Engineer: The target is HPr, a phosphocarrier protein from Bacillales. The site is mainly one helix, with a neighboring strand and the ends of the chain. The binder is a nanobody, numbered sequentially along its chain.

Target: MVEKIYTITSGSGLHTRPSTLLVNTITSFTSEVFIEYKNKQINLKSIIGVMSLGIPEGAKVKVTAEGYDSVQVIESIDMVMQQEGLGVW

Starting binder: QVQLQESGGGLVQAGGSLRLSCAASGSTDSITRNGWYRQAPGKEREFVAGILTNGVTYYADSVKGRFTISRDNDTVYLQMNSLKPEDTAVYYCAAHVYDYSRPGKFSDYWGQGTQVTVSS

Computed backbone of the complex, before any changes:
Amino acid sequence: MVEKIYTITSGSGLHTRPSTLLVNTITSFTSEVFIEYKNKQINLKSIIGVMSLGIPEGAKVKVTAEGYDSVQVIESIDMVMQQEGLGVW
Amino acid sequence: QVQLQESGGGLVQAGGSLRLSCAASGSTDSITRNGWYRQAPGKEREFVAGILTNGVTYYADSVKGRFTISRDNDTVYLQMNSLKPEDTAVYYCAAHVYDYSRPGKFSDYWGQGTQVTVSS
């Protein structure tokens, strides 16, 4: 299990476009991937689930990956966060 | 436990090209991601390009179509074409390492930086 905390920097928080970018990056991995905001945990492979959390700019979120490819999941999220300006850590 | 050495920086005219190299040594099998970052005077360091162990690449919008990251064994390259004065910065290579002895811990290793100056 690998986990990491990000601070969201996208001006719209994790609305439609940022959520789609994150989900698309990790959806093909075999690991179970979760995002947690204010003690609510949602499957990060669900665009609708992620948007339902209402994650705003400046929020701290914890991503958890469980499975064989969990390190690669976190590495891919890091890259999307940097490439798209979605978050920092 | 990873050491990085950049090379290939210099002075070049706008529109020109440079190729940066980053040689890694030490515990290089532990590297999970390589990247290039840059820092201009008085500015924060910014992401330029990244490459994952599976070969997938990522680029900042400001360099897409002009810069190419690649890796051959323990050497990472940044091919920089169509250089602009705003590309002037110190370029750093980075290696991101997952510490399997400390689950959930990543470490970043950085090179010393190489200066790229693009004159108009």
């Amino acid at each position: 299990m690998v986990e990491k905390i990000y601070t969201i920097t996208s001006g719209s928080g994790l609305h439609t476009r940022p959520s789609t970018l994150l989900v698309n990056t990790i959806t093909s991995f075999t690991s179970e991937v979760f995002i947690e905001y204010k003690n609510k945990q949602i499957n990060l492979k669900s665009i609708i689930g992620v948007m339902s959390l209402g994650i705003p700019e400046g929020a701290k979120v914890k991503v958890t990956a469980e499975g064989y490819d969990s390190v690669q999941v976190i590495e891919s999220i890091d890259m999307v966060m940097q490439q798209e300006g979605l978050g920092v850590w | 436990q990873v050491q990085l050495q950049e090379s290939g920086g210099g002075l070049v005219q706008a529109g020109g090209s440079l190729r940066l190299s980053c040689a890694a040594s030490g515990s290089t099998d532990s590297i999970t991601r390589n990247g290039w970052y840059r820092q201009a005077p008085g500015k924060e360091r910014e992401f330029v390009a990244g490459i994952l162990t599976n070969g997938v690449t990522y680029y900042a919008d400001s360099v897409k179509g002009r810069f190419t990251i690649s890796r051959d064994n323990d050497t990472v390259y940044l091919q920089m074409n169509s250089l602009k004065p705003e590309d002037t910065a110190v370029y750093y290579c980075a290696a991101h390492v997952y510490d399997y002895s400390r689950p959930g811990k990543f470490s970043d290793y950085w090179g010393q930086g190489t200066q790229v100056t693009v004159s108009s």

Analyst: All structures and binding effects here are computed, and only experiments could confirm them.

Engineer: In CDR1, binder Arg33 forms salt bridges with target Glu75 and Asp78, touches Met79 and lies near the like-charged Lys4. Does R33L strengthen the binder's hold?

Analyst: No, predicted binding gets much weaker, and no reliable complex emerges. Leucine probably leaves those acidic side chains without a polar partner. The starting design stays as our template.

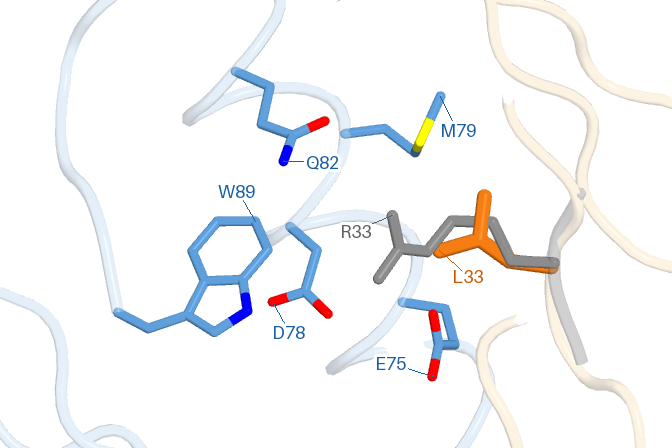
R33L is shown with the old side chain in gray, the new one in orange, and target residues including Glu75, Asp78 and Met79 in blue. Here and below, any dashes link polar atoms that lie close in one sampled model; the text counts only contacts that most of the models share.

Engineer: In CDR3, binder His96 rests against target Glu75 and hydrogen-bonds to it. Does H96F weaken or strengthen the association?

Analyst: It is predicted to do neither, so the template stands. Phe96 only grazes Glu75, while binder Lys64 gains contact with target Gln83. The histidine's hydrogen bond appears dispensable.

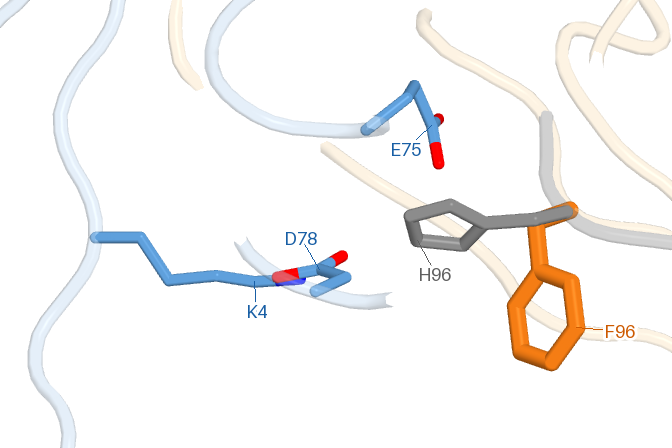
H96F is shown beside target Lys4, Glu75 and Asp78.

Engineer: H96D replaces that same histidine at target Glu75. How does this candidate compare with the template?

Analyst: It is expected to bind far worse. Asp96 still touches Glu75, but brings a negative charge close to both it and target Asp78, so repulsion is the likely cause.

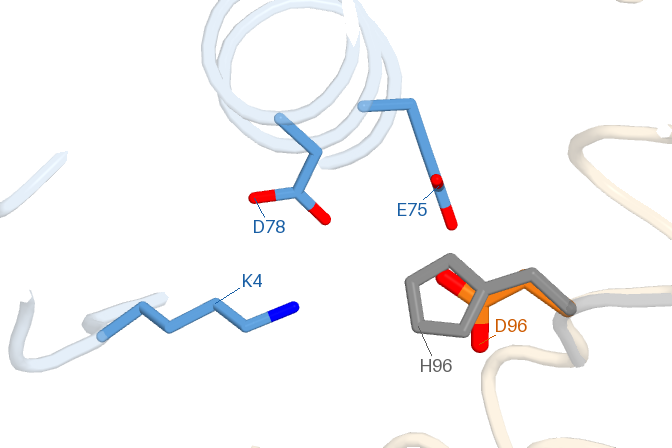
H96D is shown beside target Lys4, Glu75 and Asp78.

Engineer: R33I+L52I changes the binder's salt-bridging arginine and its CDR2 Leu52, which lies against target Glu75, Ser76 and Met79. Is this a stronger binder?

Analyst: No, it is predicted to be much weaker, with no dependable placement. Losing polarity at position 33 could be enough, as R33L suggests, so the effect of L52I is unclear.

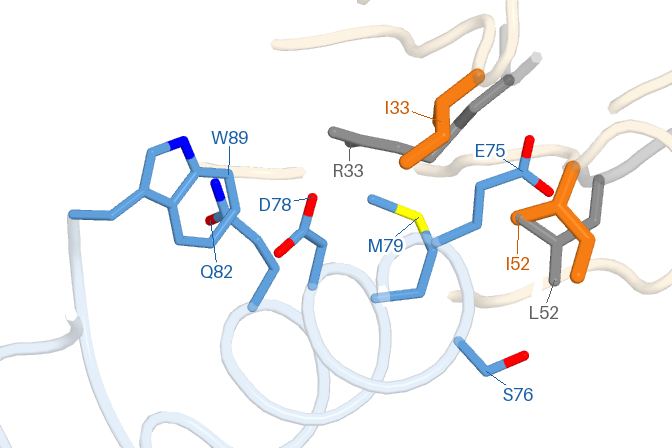
R33I+L52I is shown with target Glu75, Ser76, Asp78 and Met79.

Engineer: Binder Tyr58, in CDR2, sits against target Met79 and Gln83. Would you label Y58I beneficial, detrimental or neutral?

Analyst: Strongly detrimental to predicted binding. The new contacts are uncertain, but a short, branched side chain probably cannot cover this part of the helix as a flat ring does.

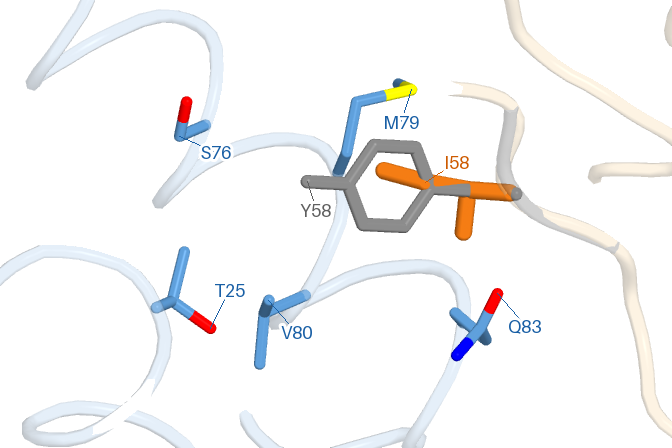
Y58I is overlaid on the template's pose near target Met79, Val80 and Gln83.

Engineer: H96N+F106V changes the binder's histidine at target Glu75 and its CDR3 Phe106, which contacts target Val2, Val71 and Ile74. Does the pair tighten the hold?

Analyst: No, computed binding gets much weaker, without a trustworthy arrangement. Valine may be too small for that hydrophobic patch, though the asparagine could also contribute.

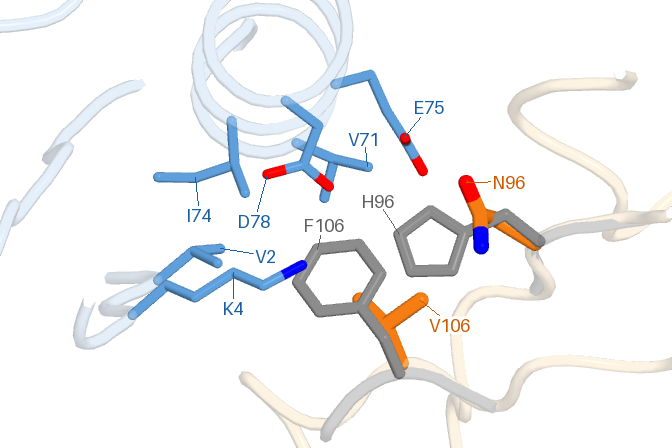
H96N+F106V is overlaid on the template's pose near target Val2, Val71, Ile74 and Glu75.

Engineer: Y58T+G104M replaces the binder's ring at target Met79 and Gln83, plus CDR3 Gly104, which just brushes target Val2 and Glu3. Does that weaken or strengthen the association?

Analyst: It greatly weakens the predicted association, leaving the geometry unresolved. Loss of the ring is a plausible cause, and the methionine's share cannot be separated.

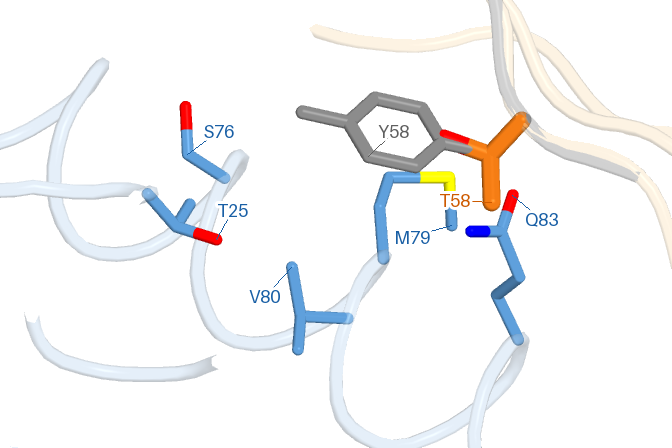
Y58T is overlaid on the template's pose near target Met79, Val80 and Gln83.

Engineer: Binder Tyr98, in CDR3, leans on target Val2 and Val71. Following Y98L, how does binding compare with the template?

Analyst: It is predicted to be better, and this candidate becomes the template. Leu98 hardly reaches those valines, but binder Gly104 gains a backbone-to-backbone hydrogen bond with target Glu3. Binder His96 and Tyr58 also hydrogen-bond to target Lys4 and Gln82, respectively, while some packing on Met79 and Gln82 is lost. The smaller residue may let this version of the loop settle against the strand.

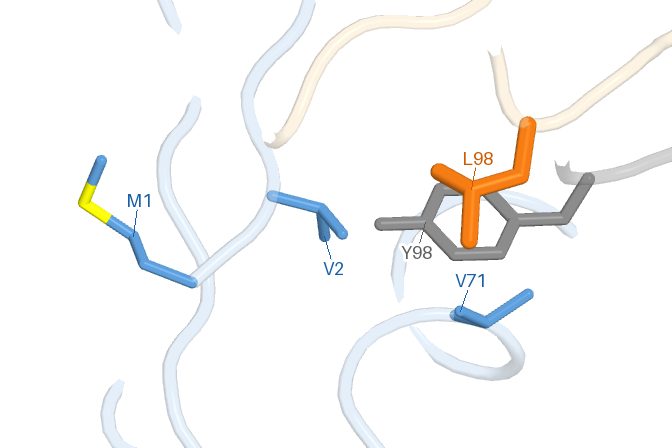
Y98L is shown beside target Met1, Val2 and Val71.

Engineer: R33N+Y58S+G104K alters the binder's arginine at target Glu75 and Asp78, its tyrosine at Met79, Gln82 and Gln83, and its glycine at Glu3. Is this candidate stronger?

Analyst: No, it is modelled as a far weaker binder, with no convincing fit. The mutations disturb all three CDRs, so none can be blamed alone.

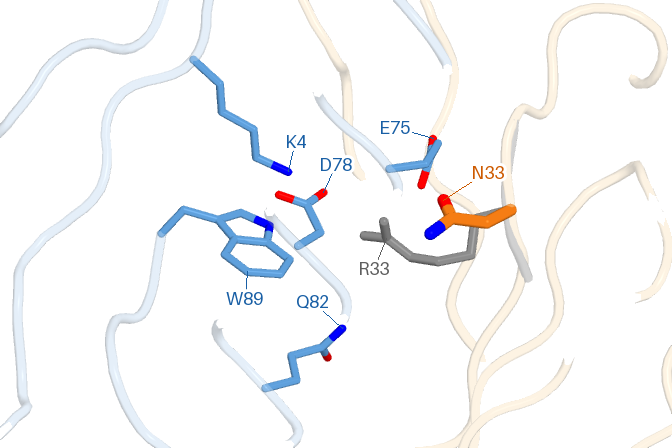
R33N is overlaid on the template's pose near target Lys4, Glu75 and Asp78.

Engineer: Y58F+L98Y changes binder Tyr58, now hydrogen-bonded to target Gln82, and Leu98, which skims target Val2 and Val71. Beneficial, detrimental or neutral?

Analyst: Detrimental to computed binding. Phe58 keeps Met79 and Gln83 but loses the hydrogen bond. Tyr98 regains the valines, and some helix packing returns. However, binder Gly104 and Lys105 lose their interactions with target Glu3, as does His96 with target Lys4. A looser grip on the strand may explain the decline.

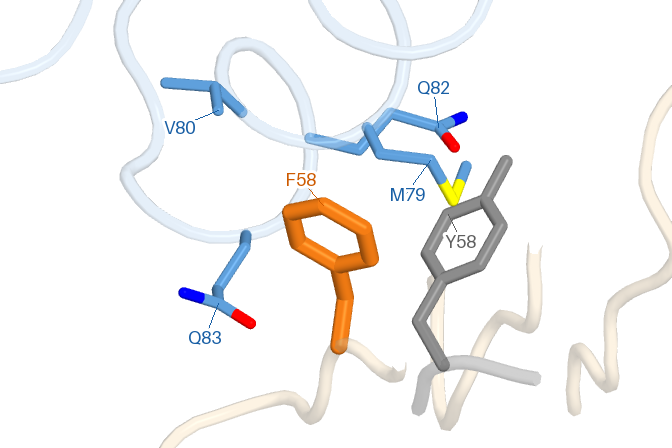
Y58F is shown with target Met79, Val80, Gln82 and Gln83.

Engineer: R33H+T53S replaces the binder's arginine at target Glu75 and Asp78, and CDR2 Thr53, which has no consistent target contact. Does it strengthen the hold?

Analyst: Yes, it strengthens predicted binding, and both mutations join Leu98 in the template. His33 touches both acids and hydrogen-bonds to Asp78, while Ser53 bonds to Glu75 through backbone and side chain. Framework Tyr37 and Phe47 gain helix packing, although binder Thr32, Tyr58 and His96 lose hydrogen bonds. Well-placed polar groups apparently can replace the salt bridges, but neither mutation earns the credit alone.

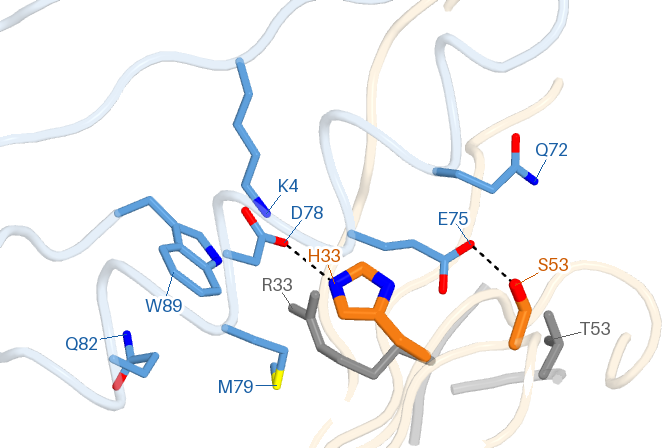
R33H+T53S is shown with target Gln72, Glu75, Asp78 and Met79.

Engineer: Binder Leu52 now rests on target Glu75 and Met79. Does L52M weaken or strengthen the association?

Analyst: It sharply weakens it in the prediction, and no clear binding mode remains. Methionine is also hydrophobic, so leucine's shape probably matters.

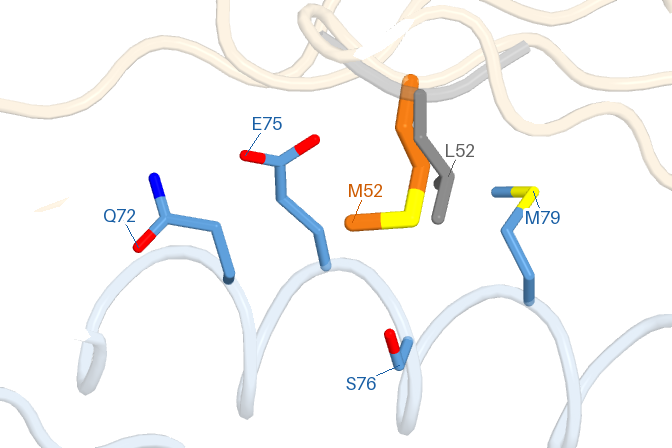
L52M is overlaid on the template's pose near target Glu75, Ser76 and Met79.

Engineer: With L52R at that same contact with target Glu75 and Met79, how does the binder compare with the template?

Analyst: It is expected to bind far worse and cannot be placed reliably. Despite the nearby acid, a long, charged side chain seems a poor substitute for compact packing.

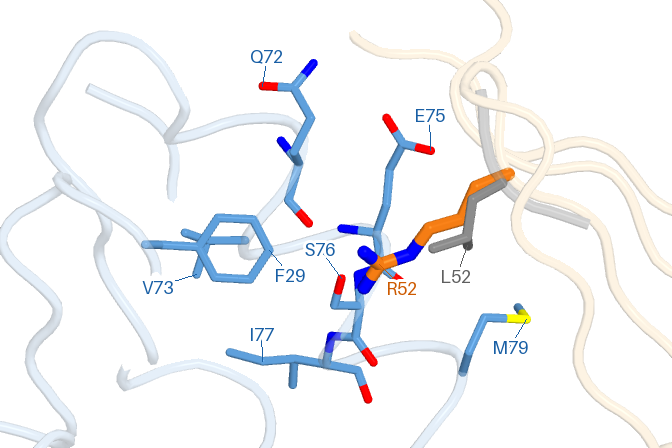
L52R is overlaid on the template's pose near target Gln72, Glu75, Ser76 and Met79.

Engineer: Y58I+G104I+D108K changes the binder's ring at target Met79 and Gln83, its glycine at Glu3, and CDR3 Asp108, which hydrogen-bonds to target Trp89. Is it a stronger binder?

Analyst: No, it is predicted to be much weaker, with no credible complex. Y58I was damaging by itself earlier, so this says little about the other mutations.

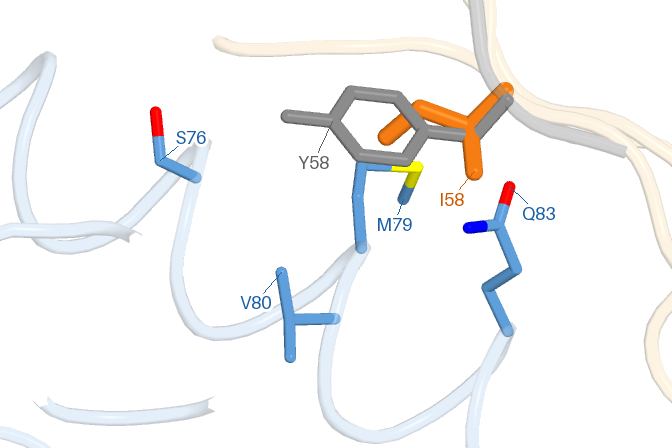
Y58I is overlaid on the template's pose near target Ser76, Met79, Val80 and Gln83.

Engineer: S53W+F106I replaces the binder's serine bonded to target Glu75 and its phenylalanine on Val2, Val71 and Ile74. Does that improve the hold?

Analyst: No, modelled binding gets far weaker, and the contacts cannot be read with confidence. Tryptophan may crowd the helix, isoleucine may underfill the hydrophobic patch, or both.

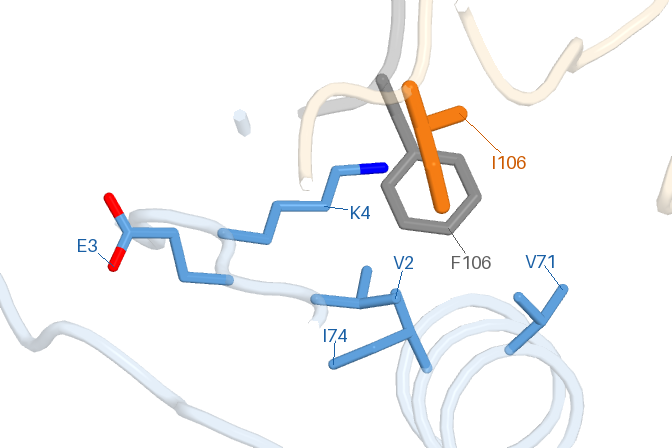
F106I is shown with target Val2, Val71 and Ile74.

Engineer: In the current template, Tyr58 touches target Met79 and Gln83, and Leu98 grazes target Val2 and Val71. Does Y58F+L98Y weaken or strengthen the association here?

Analyst: It greatly weakens the computed association. Phe58 adds target Val80, Tyr98 meets the valines, and binder His33 reaches Met79. Yet binder Gly104 and Lys105 lose their interactions with target Glu3, and Phe106 loses Val2. Again, gains on the helix seem not to offset losses on the strand.

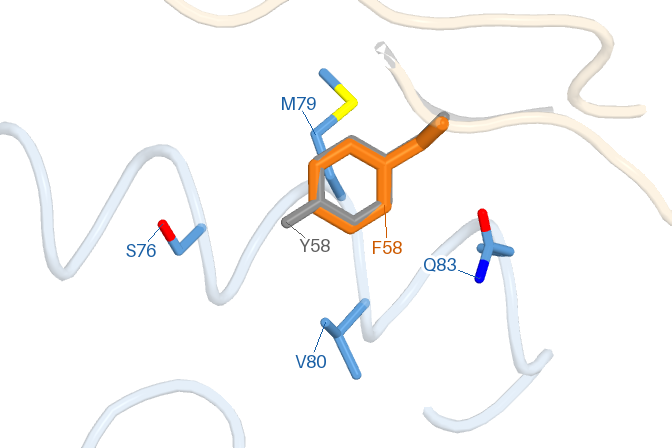
Y58F is shown with target Ser76, Met79, Val80 and Gln83.

Engineer: Y58F+H96F+L98Y makes that same pair of mutations and also replaces binder His96, now only in faint contact with target Trp89. Beneficial, detrimental or neutral?

Analyst: Beneficial to predicted binding, making this the template. Phe96 lies against Trp89, Phe58 covers target Met79, Val80 and Gln83, and Tyr98 contacts Val2 and Val71. Binder His33 and Leu52 add target Met79 and Ser76, respectively, and the backbone bond to Glu3 survives.

Only H96F separates this candidate from the previous one, so a mutation that was neutral in the starting design makes the difference here. Packing against Trp89 may steady CDR3 so that it accommodates Tyr98 without leaving the strand.

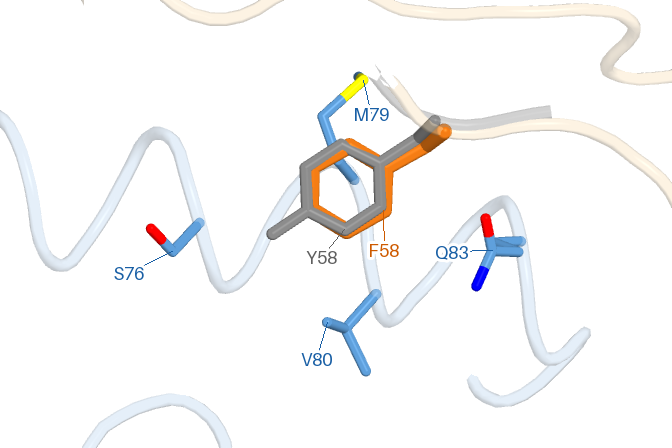
Y58F is shown with target Ser76, Met79, Val80 and Gln83.

Engineer: Which design is best overall?

Analyst: That one, carrying R33H+T53S+Y58F+H96F, with position 98 back to tyrosine. It is predicted to bind far better than the starting design, and its interface is modelled with confidence.

Final binder: QVQLQESGGGLVQAGGSLRLSCAASGSTDSITHNGWYRQAPGKEREFVAGILSNGVTFYADSVKGRFTISRDNDTVYLQMNSLKPEDTAVYYCAAFVYDYSRPGKFSDYWGQGTQVTVSS

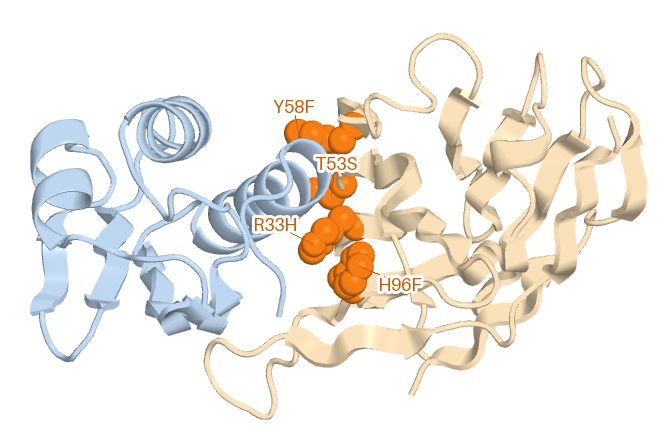
The final complex is shown with the target in pale blue, the binder in pale orange, and side chains that differ from the start as orange spheres.

Engineer: What does this target want from a binder?

Analyst: The predictions favor polar partners for target Glu75 and Asp78, supplied by binder His33 and Ser53. Further along the helix, they favor leucine at binder position 52 and an aromatic ring at 58, with Tyr37, Phe47 and the Tyr59 backbone engaging target Gln82 and Gln83.

In CDR3, they favor Phe106 and Tyr98 on the patch around target Val2 and Val71, provided Phe96 accompanies them. Binder Phe96 and Asp108 engage target Trp89, while Gly104 bonds to the backbone of target Glu3.

They disfavor aliphatic residues at binder position 33, methionine or arginine at 52, losing the ring at 58, and negative charge at 96. Replacing Gly104 or Phe106 also looks risky, though that evidence comes only from combined mutations. Positions 96 and 98 are best judged together, since extra packing appears to help only when contact with the strand is preserved.